An arginine on a helix of the SAM domain-containing protein from Neopterygii sat at the center of this site, with nanobody side chains gathered around it. The structures here were computed, and every call of stronger or weaker binding is a prediction drawn from a modelled interface, not a measurement.

Target sequence: MSLPKRVSLWTVVDVFDWVKEQYPNQKSVLQVAIFKHDISGRALLRMGEHQLERMGVEVEHLQEILLDILLLRVQEELENLNDIFSECFSS

Starting nanobody (VHH): EVKLVESGGGLVQPGGSLRLSCAASGFTSRDNVDGWYRQTPGKQRDLVADIDYSGYTSYGDSVKGRFTISRDNTKNTVYLQMNSLKPEDTAVYYCARSNIFSSPRPAYWGQGTQVTVSS

Numbering runs sequentially along each chain, not by an antibody scheme. That arginine, target R46, paired with binder D50 and D52 in CDR2, while CDR1 met target H50, Q51 and R54, and CDR3 covered a patch around target I39 and M55. Each mutant was built on and compared with the best nanobody so far, the working design.

The first mutant, S58->L, replaced a CDR2 serine that hydrogen-bonded to target R46. Predicted binding was stronger, and this became the working design. The leucine lay against target R42 and R46, suggesting that covering their aliphatic stems was worth more than the hydrogen bond, even though binder F101 lost touch with target M47.

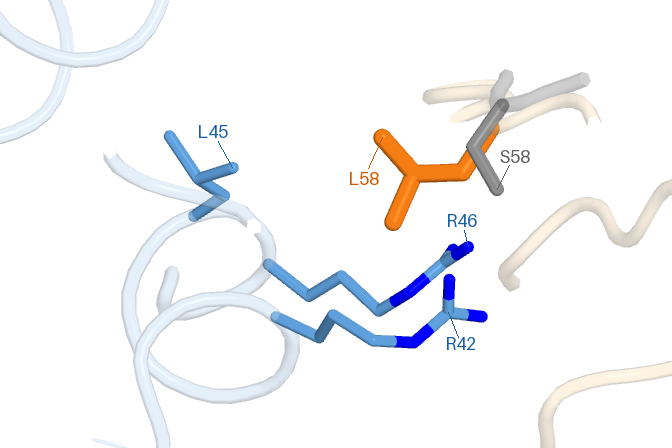
S58->L beside target R42, L45 and R46, with the old side chain gray, the new one orange and target residues blue. Only one of the repeated predictions is pictured each time, with dashes for its possible hydrogen bonds; the text counts only contacts that most of the models share.

Y56->F + F101->A changed two aromatics. Binder Y56 had rested on target L45, R46 and R73, with a backbone hydrogen bond to R46, and binder F101 on target H37, I39, Q51, R54 and M55. Predicted binding was much weaker, and no reliable pose emerged. Losing the CDR3 ring was a plausible cause, but the missing tyrosine hydroxyl could also have mattered.

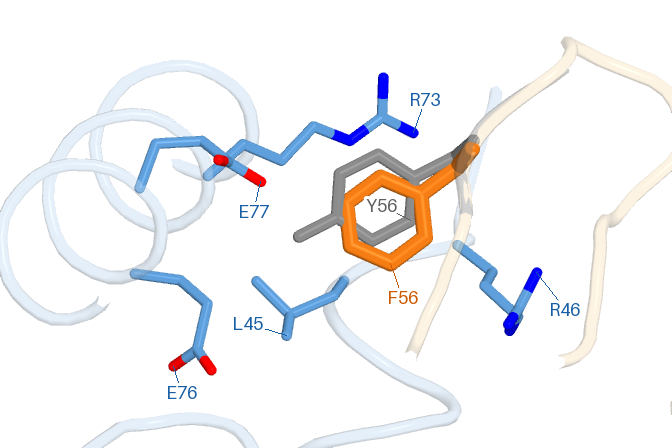
Y56->F, laid onto the earlier design's pose, with target L45, R46, R73, E76 and E77.

D52->K reversed the charge of a CDR2 aspartate that lay against target R46 in a salt bridge. The mutant was predicted to bind far more weakly and could not be placed with confidence. A lysine there would presumably repel the arginine that the aspartate had attracted.

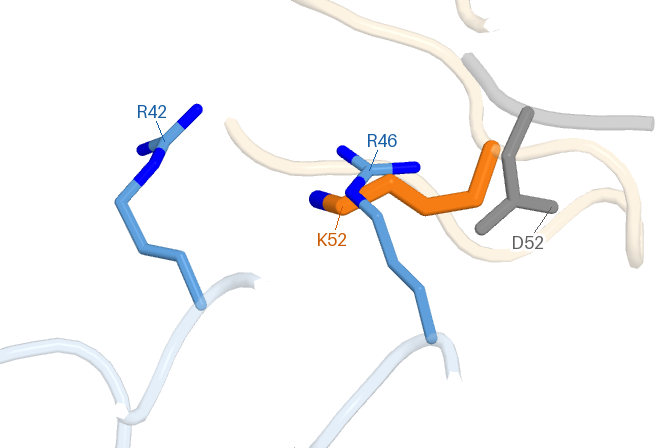
D52->K, overlaid on the earlier pose, with target R42 and R46.

I51->Y enlarged a CDR2 residue that only grazed target R46. Predicted binding weakened. The tyrosine was just as marginal a contact, but neighboring binder D50 lost its salt bridge to target R42, so the added bulk may have shifted the strand.

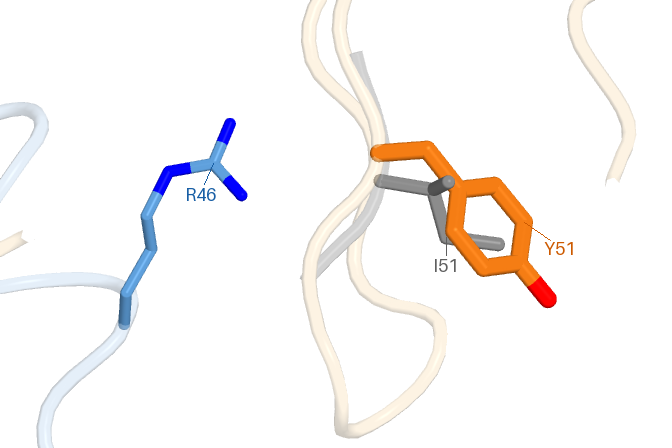
I51->Y near target R46.

In D52->F, the aspartate paired with target R46 gave way to an aromatic ring. Predicted binding fell sharply, leaving no trustworthy pose. Rings can stack on arginine, but with both lysine and neutral phenylalanine faring badly, the position probably called for a small, negatively charged side chain.

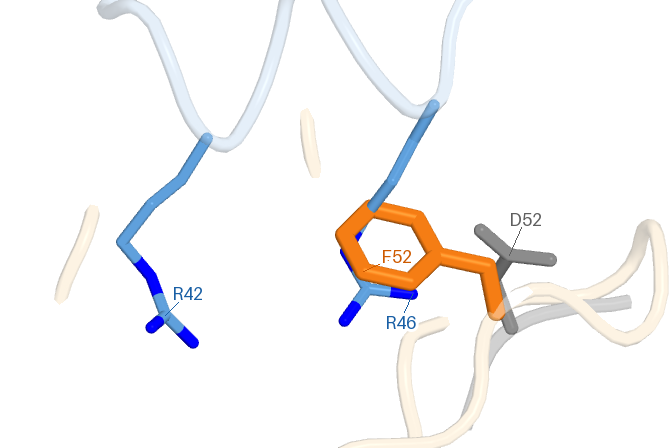
D52->F, superimposed on the earlier pose, with target R42 and R46.

R30->N shortened a CDR1 residue that leaned on target H50 and made a backbone hydrogen bond to target Q51. The result was weaker predicted binding. The backbone bond survived, but the H50 packing went, as did that of binder F101 on target R54. Asparagine may have been too short to reach the histidine.

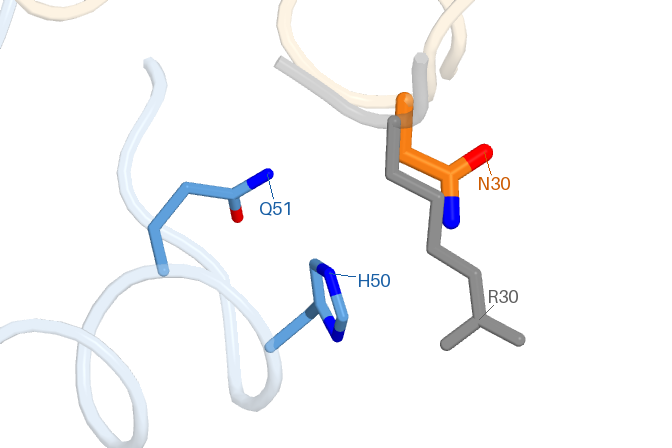
R30->N with target H50 and Q51.

R30->Q + F101->V altered that same contact with target H50 and Q51, along with the ring covering target H37, I39, Q51, R54 and M55. Binding was predicted to be weaker. The glutamine held no lasting contact, the valine reached only target H37 and Q51, and binder I100 left target M47. Both positions gave up packing, so either could have been responsible.

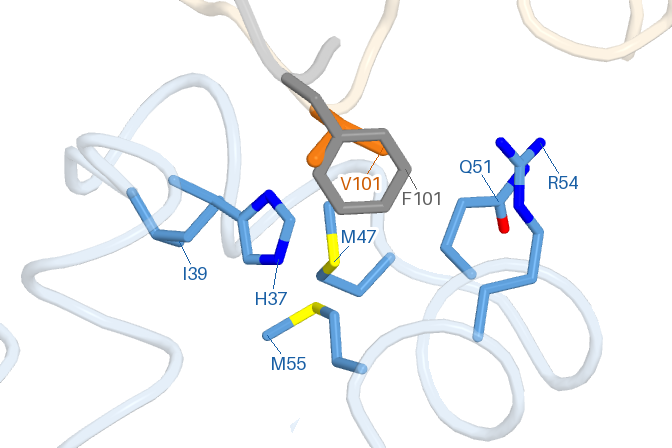
F101->V with target H37, I39, M47, Q51, R54 and M55.

I51->Y + Y56->Q changed the isoleucine at the fringe of target R46 and the tyrosine lying across target L45, R46 and R73. Predicted binding was far weaker, with no dependable pose. Since I51->Y alone had cost less, removing the ring at binder position 56 probably added to the damage.

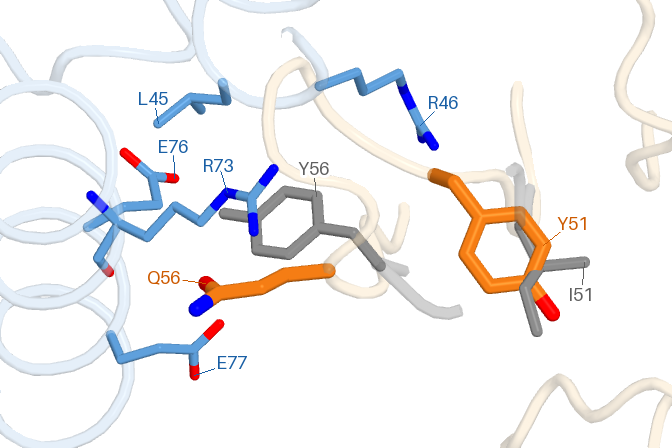
I51->Y + Y56->Q, laid onto the earlier pose, with target L45, R46, R73, E76 and E77.

T57->A + S103->G trimmed a CDR2 threonine that brushed target R46 and a CDR3 serine with no persistent target contact. Predicted binding was much stronger, and both substitutions joined L58 in the working design. The alanine just skimmed target E77, the glycine found no partner, and binder F101 regained target M47. These contacts hardly explained so large a gain. The loops may have settled more easily, but neither substitution was tested alone.

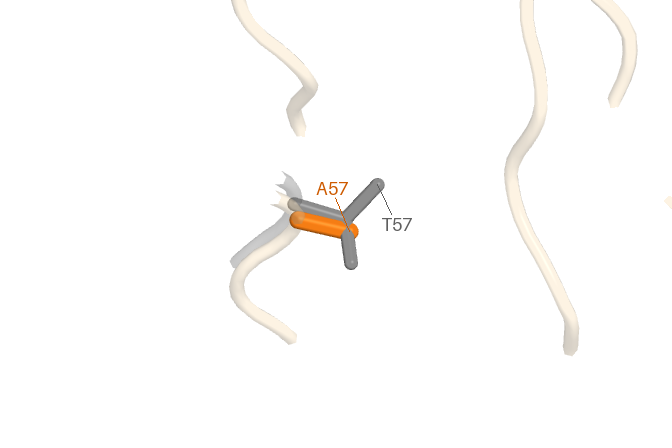
T57->A, with no target residue close enough to be drawn.

L58->I + F101->W replaced the leucine, by then against target R42 and L45, and the phenylalanine spanning target H37, I39, M47, Q51, R54 and M55. This pair greatly weakened predicted binding. Tryptophan kept the same neighbors, isoleucine traded target L45 for R46, and binder R30 and D31 lost hydrogen bonds that the working design made to target H50. The larger ring might have displaced CDR1, or the beta-branched isoleucine might have fitted poorly.

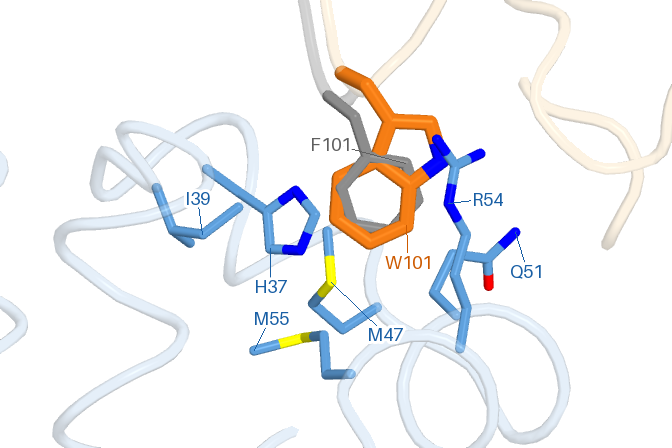
F101->W among target H37, I39, M47, Q51, R54 and M55.

Y56->T + F101->L removed the ring on that same patch and the tyrosine that lay on target L45 and R73, with its backbone bond to target R46. Predicted binding dropped steeply, and the pose was uncertain. Smaller branched side chains probably could not replace the broad aromatic faces, though their separate effects remained unknown.

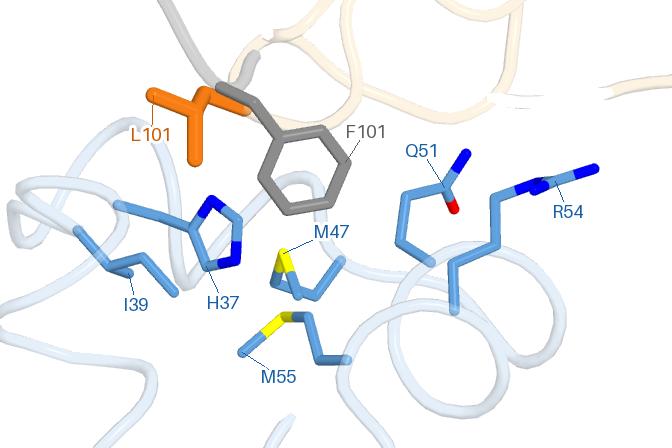
F101->L with target H37, I39, M47, Q51, R54 and M55.

S102->D put an acid at a CDR3 position that had no stable contact with the target. Predicted binding strengthened, and D102 was carried into the working design. The aspartate made no lasting contact either, so direct interactions did not account for the gain. Longer-range attraction to this arginine-rich surface, or an effect on loop shape, was possible.

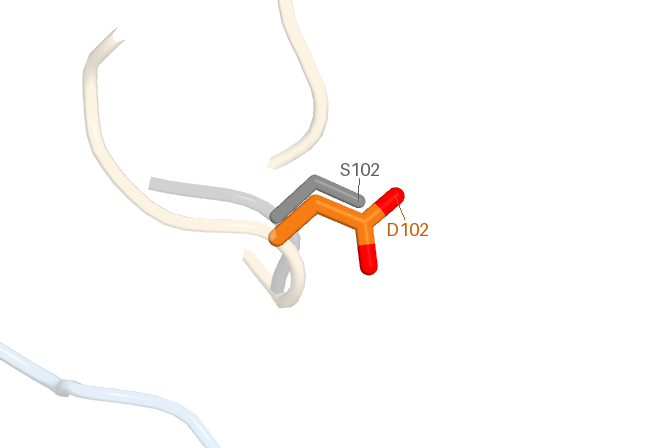
S102->D, with no target residue near enough to be shown.

S98->Y placed a large ring at another CDR3 serine without a regular partner on the target. Predicted binding was essentially unchanged, and the working design kept its serine. The tyrosine grazed target R46, while binder I100 came off target R46 and Q51 and binder F101 off target M47. Those contacts were apparently dispensable or compensated.

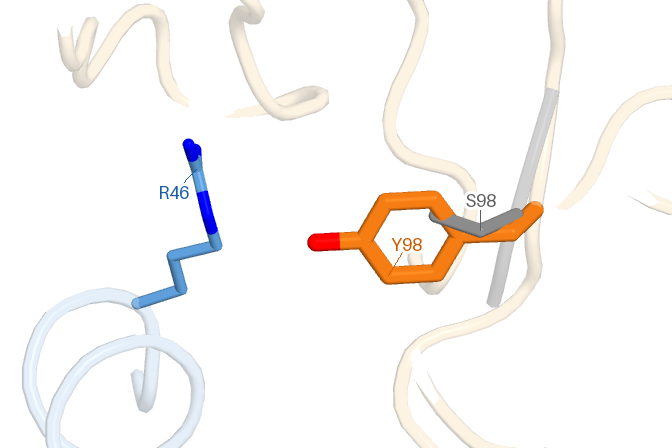
S98->Y near target R46.

R30->E + S54->G reversed the arginine that packed against and hydrogen-bonded to target H50, and removed a CDR2 side chain with no consistent contact. Predicted binding stayed about level, so neither was kept. Glutamate retained the H50 packing and the backbone bond to target Q51, while glycine remained unengaged. Binder Y56 gained a hydrogen bond to target E77, and binder L58 reached target R46. Packing on the histidine, which asparagine and glutamine had both lost, may have mattered more than charge, although the glycine could have masked a cost.

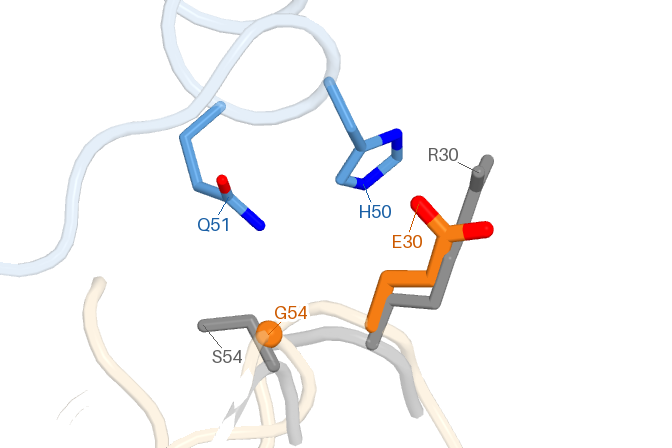
R30->E + S54->G with target H50 and Q51.

F101->N set a small amide in place of the ring on target H37, I39, M47, Q51, R54 and M55. Much weaker predicted binding followed. Asparagine hydrogen-bonded to target Q51 and R54 but packed only against R54. Binder R30 lost its backbone bond to target Q51, binder D31 its salt bridge to target R54, and binder Y56 its hold on target L45. New contacts elsewhere, including a salt bridge from binder D61 to target R6, suggested that the nanobody had shifted without its hydrophobic anchor.

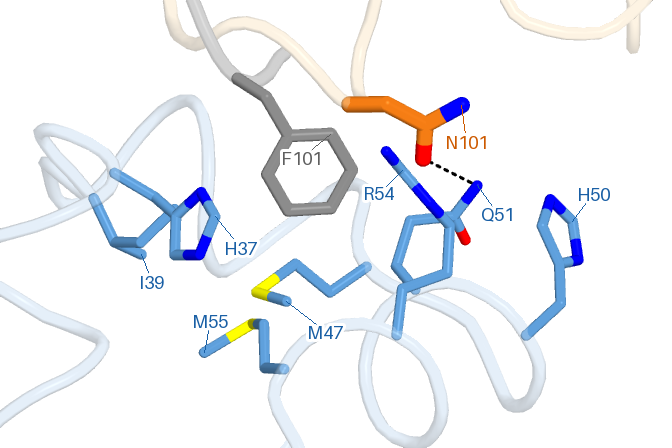
F101->N with target H37, I39, M47, H50, Q51, R54 and M55.

D50->E + A57->N lengthened the CDR2 acid bridging target R42 and R46 and enlarged the alanine that skimmed target E77. Predicted binding came out far weaker. The salt bridges persisted and asparagine still only brushed E77, while binder Y56 gained packing on target R46 and binder L58 lost target L45. Such modest changes did not explain the size of the loss, though either larger residue might have strained CDR2.

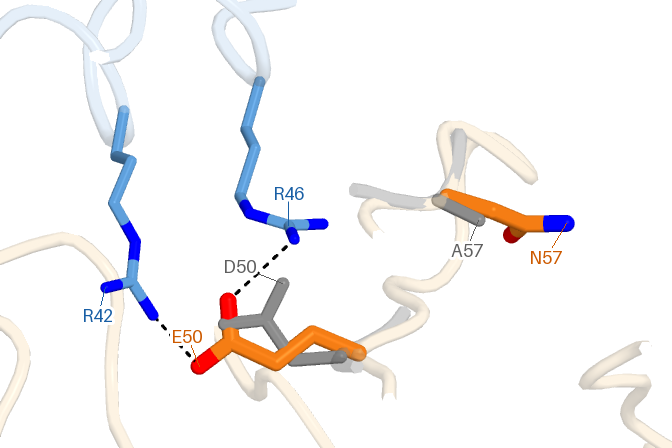
D50->E + A57->N with target R42 and R46.

The best design of the series carried T57->A + S58->L + S102->D + S103->G. It had a confidently modelled interface and much stronger predicted binding than the start.

Its sequence: EVKLVESGGGLVQPGGSLRLSCAASGFTSRDNVDGWYRQTPGKQRDLVADIDYSGYALYGDSVKGRFTISRDNTKNTVYLQMNSLKPEDTAVYYCARSNIFDGPRPAYWGQGTQVTVSS

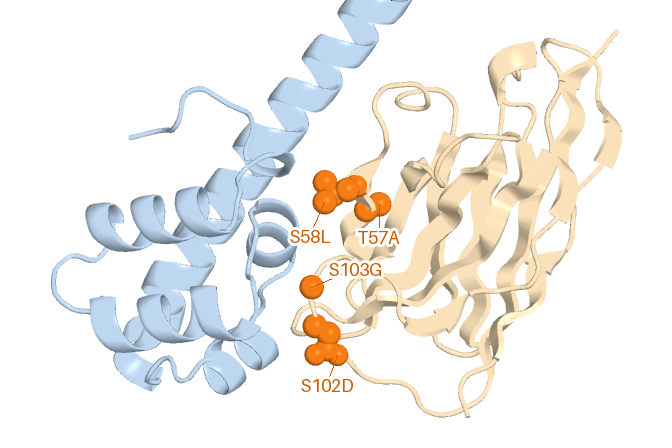
The whole final complex, with the target pale blue, the binder pale orange and side chains that differ from the start as orange spheres.

The predictions favored a binder that met the target's central arginines with both charge and packing: aspartate at binder position 50 for target R42 and R46, aspartate at 52 for R46, and leucine at 58 against R42 and L45. They also favored phenylalanine at binder 101 on the patch around target I39, M47 and M55, and tyrosine at binder 56 against target L45 and R73, although that tyrosine was never changed alone. At the rim, binder 30 seemed to need a side chain that packed on target H50. Binder D31 and K64 formed salt bridges to target R54 and D83, but were never varied.

Away from direct contact, the predictions favored aspartate at binder 102 and, as a pair, alanine at 57 with glycine at 103. In the binder they argued against a positive or aromatic residue at 52, tyrosine at 51, asparagine at 30, enlarging 50 and 57 together, and trading the ring at 101 for a small polar group, even one that made new hydrogen bonds.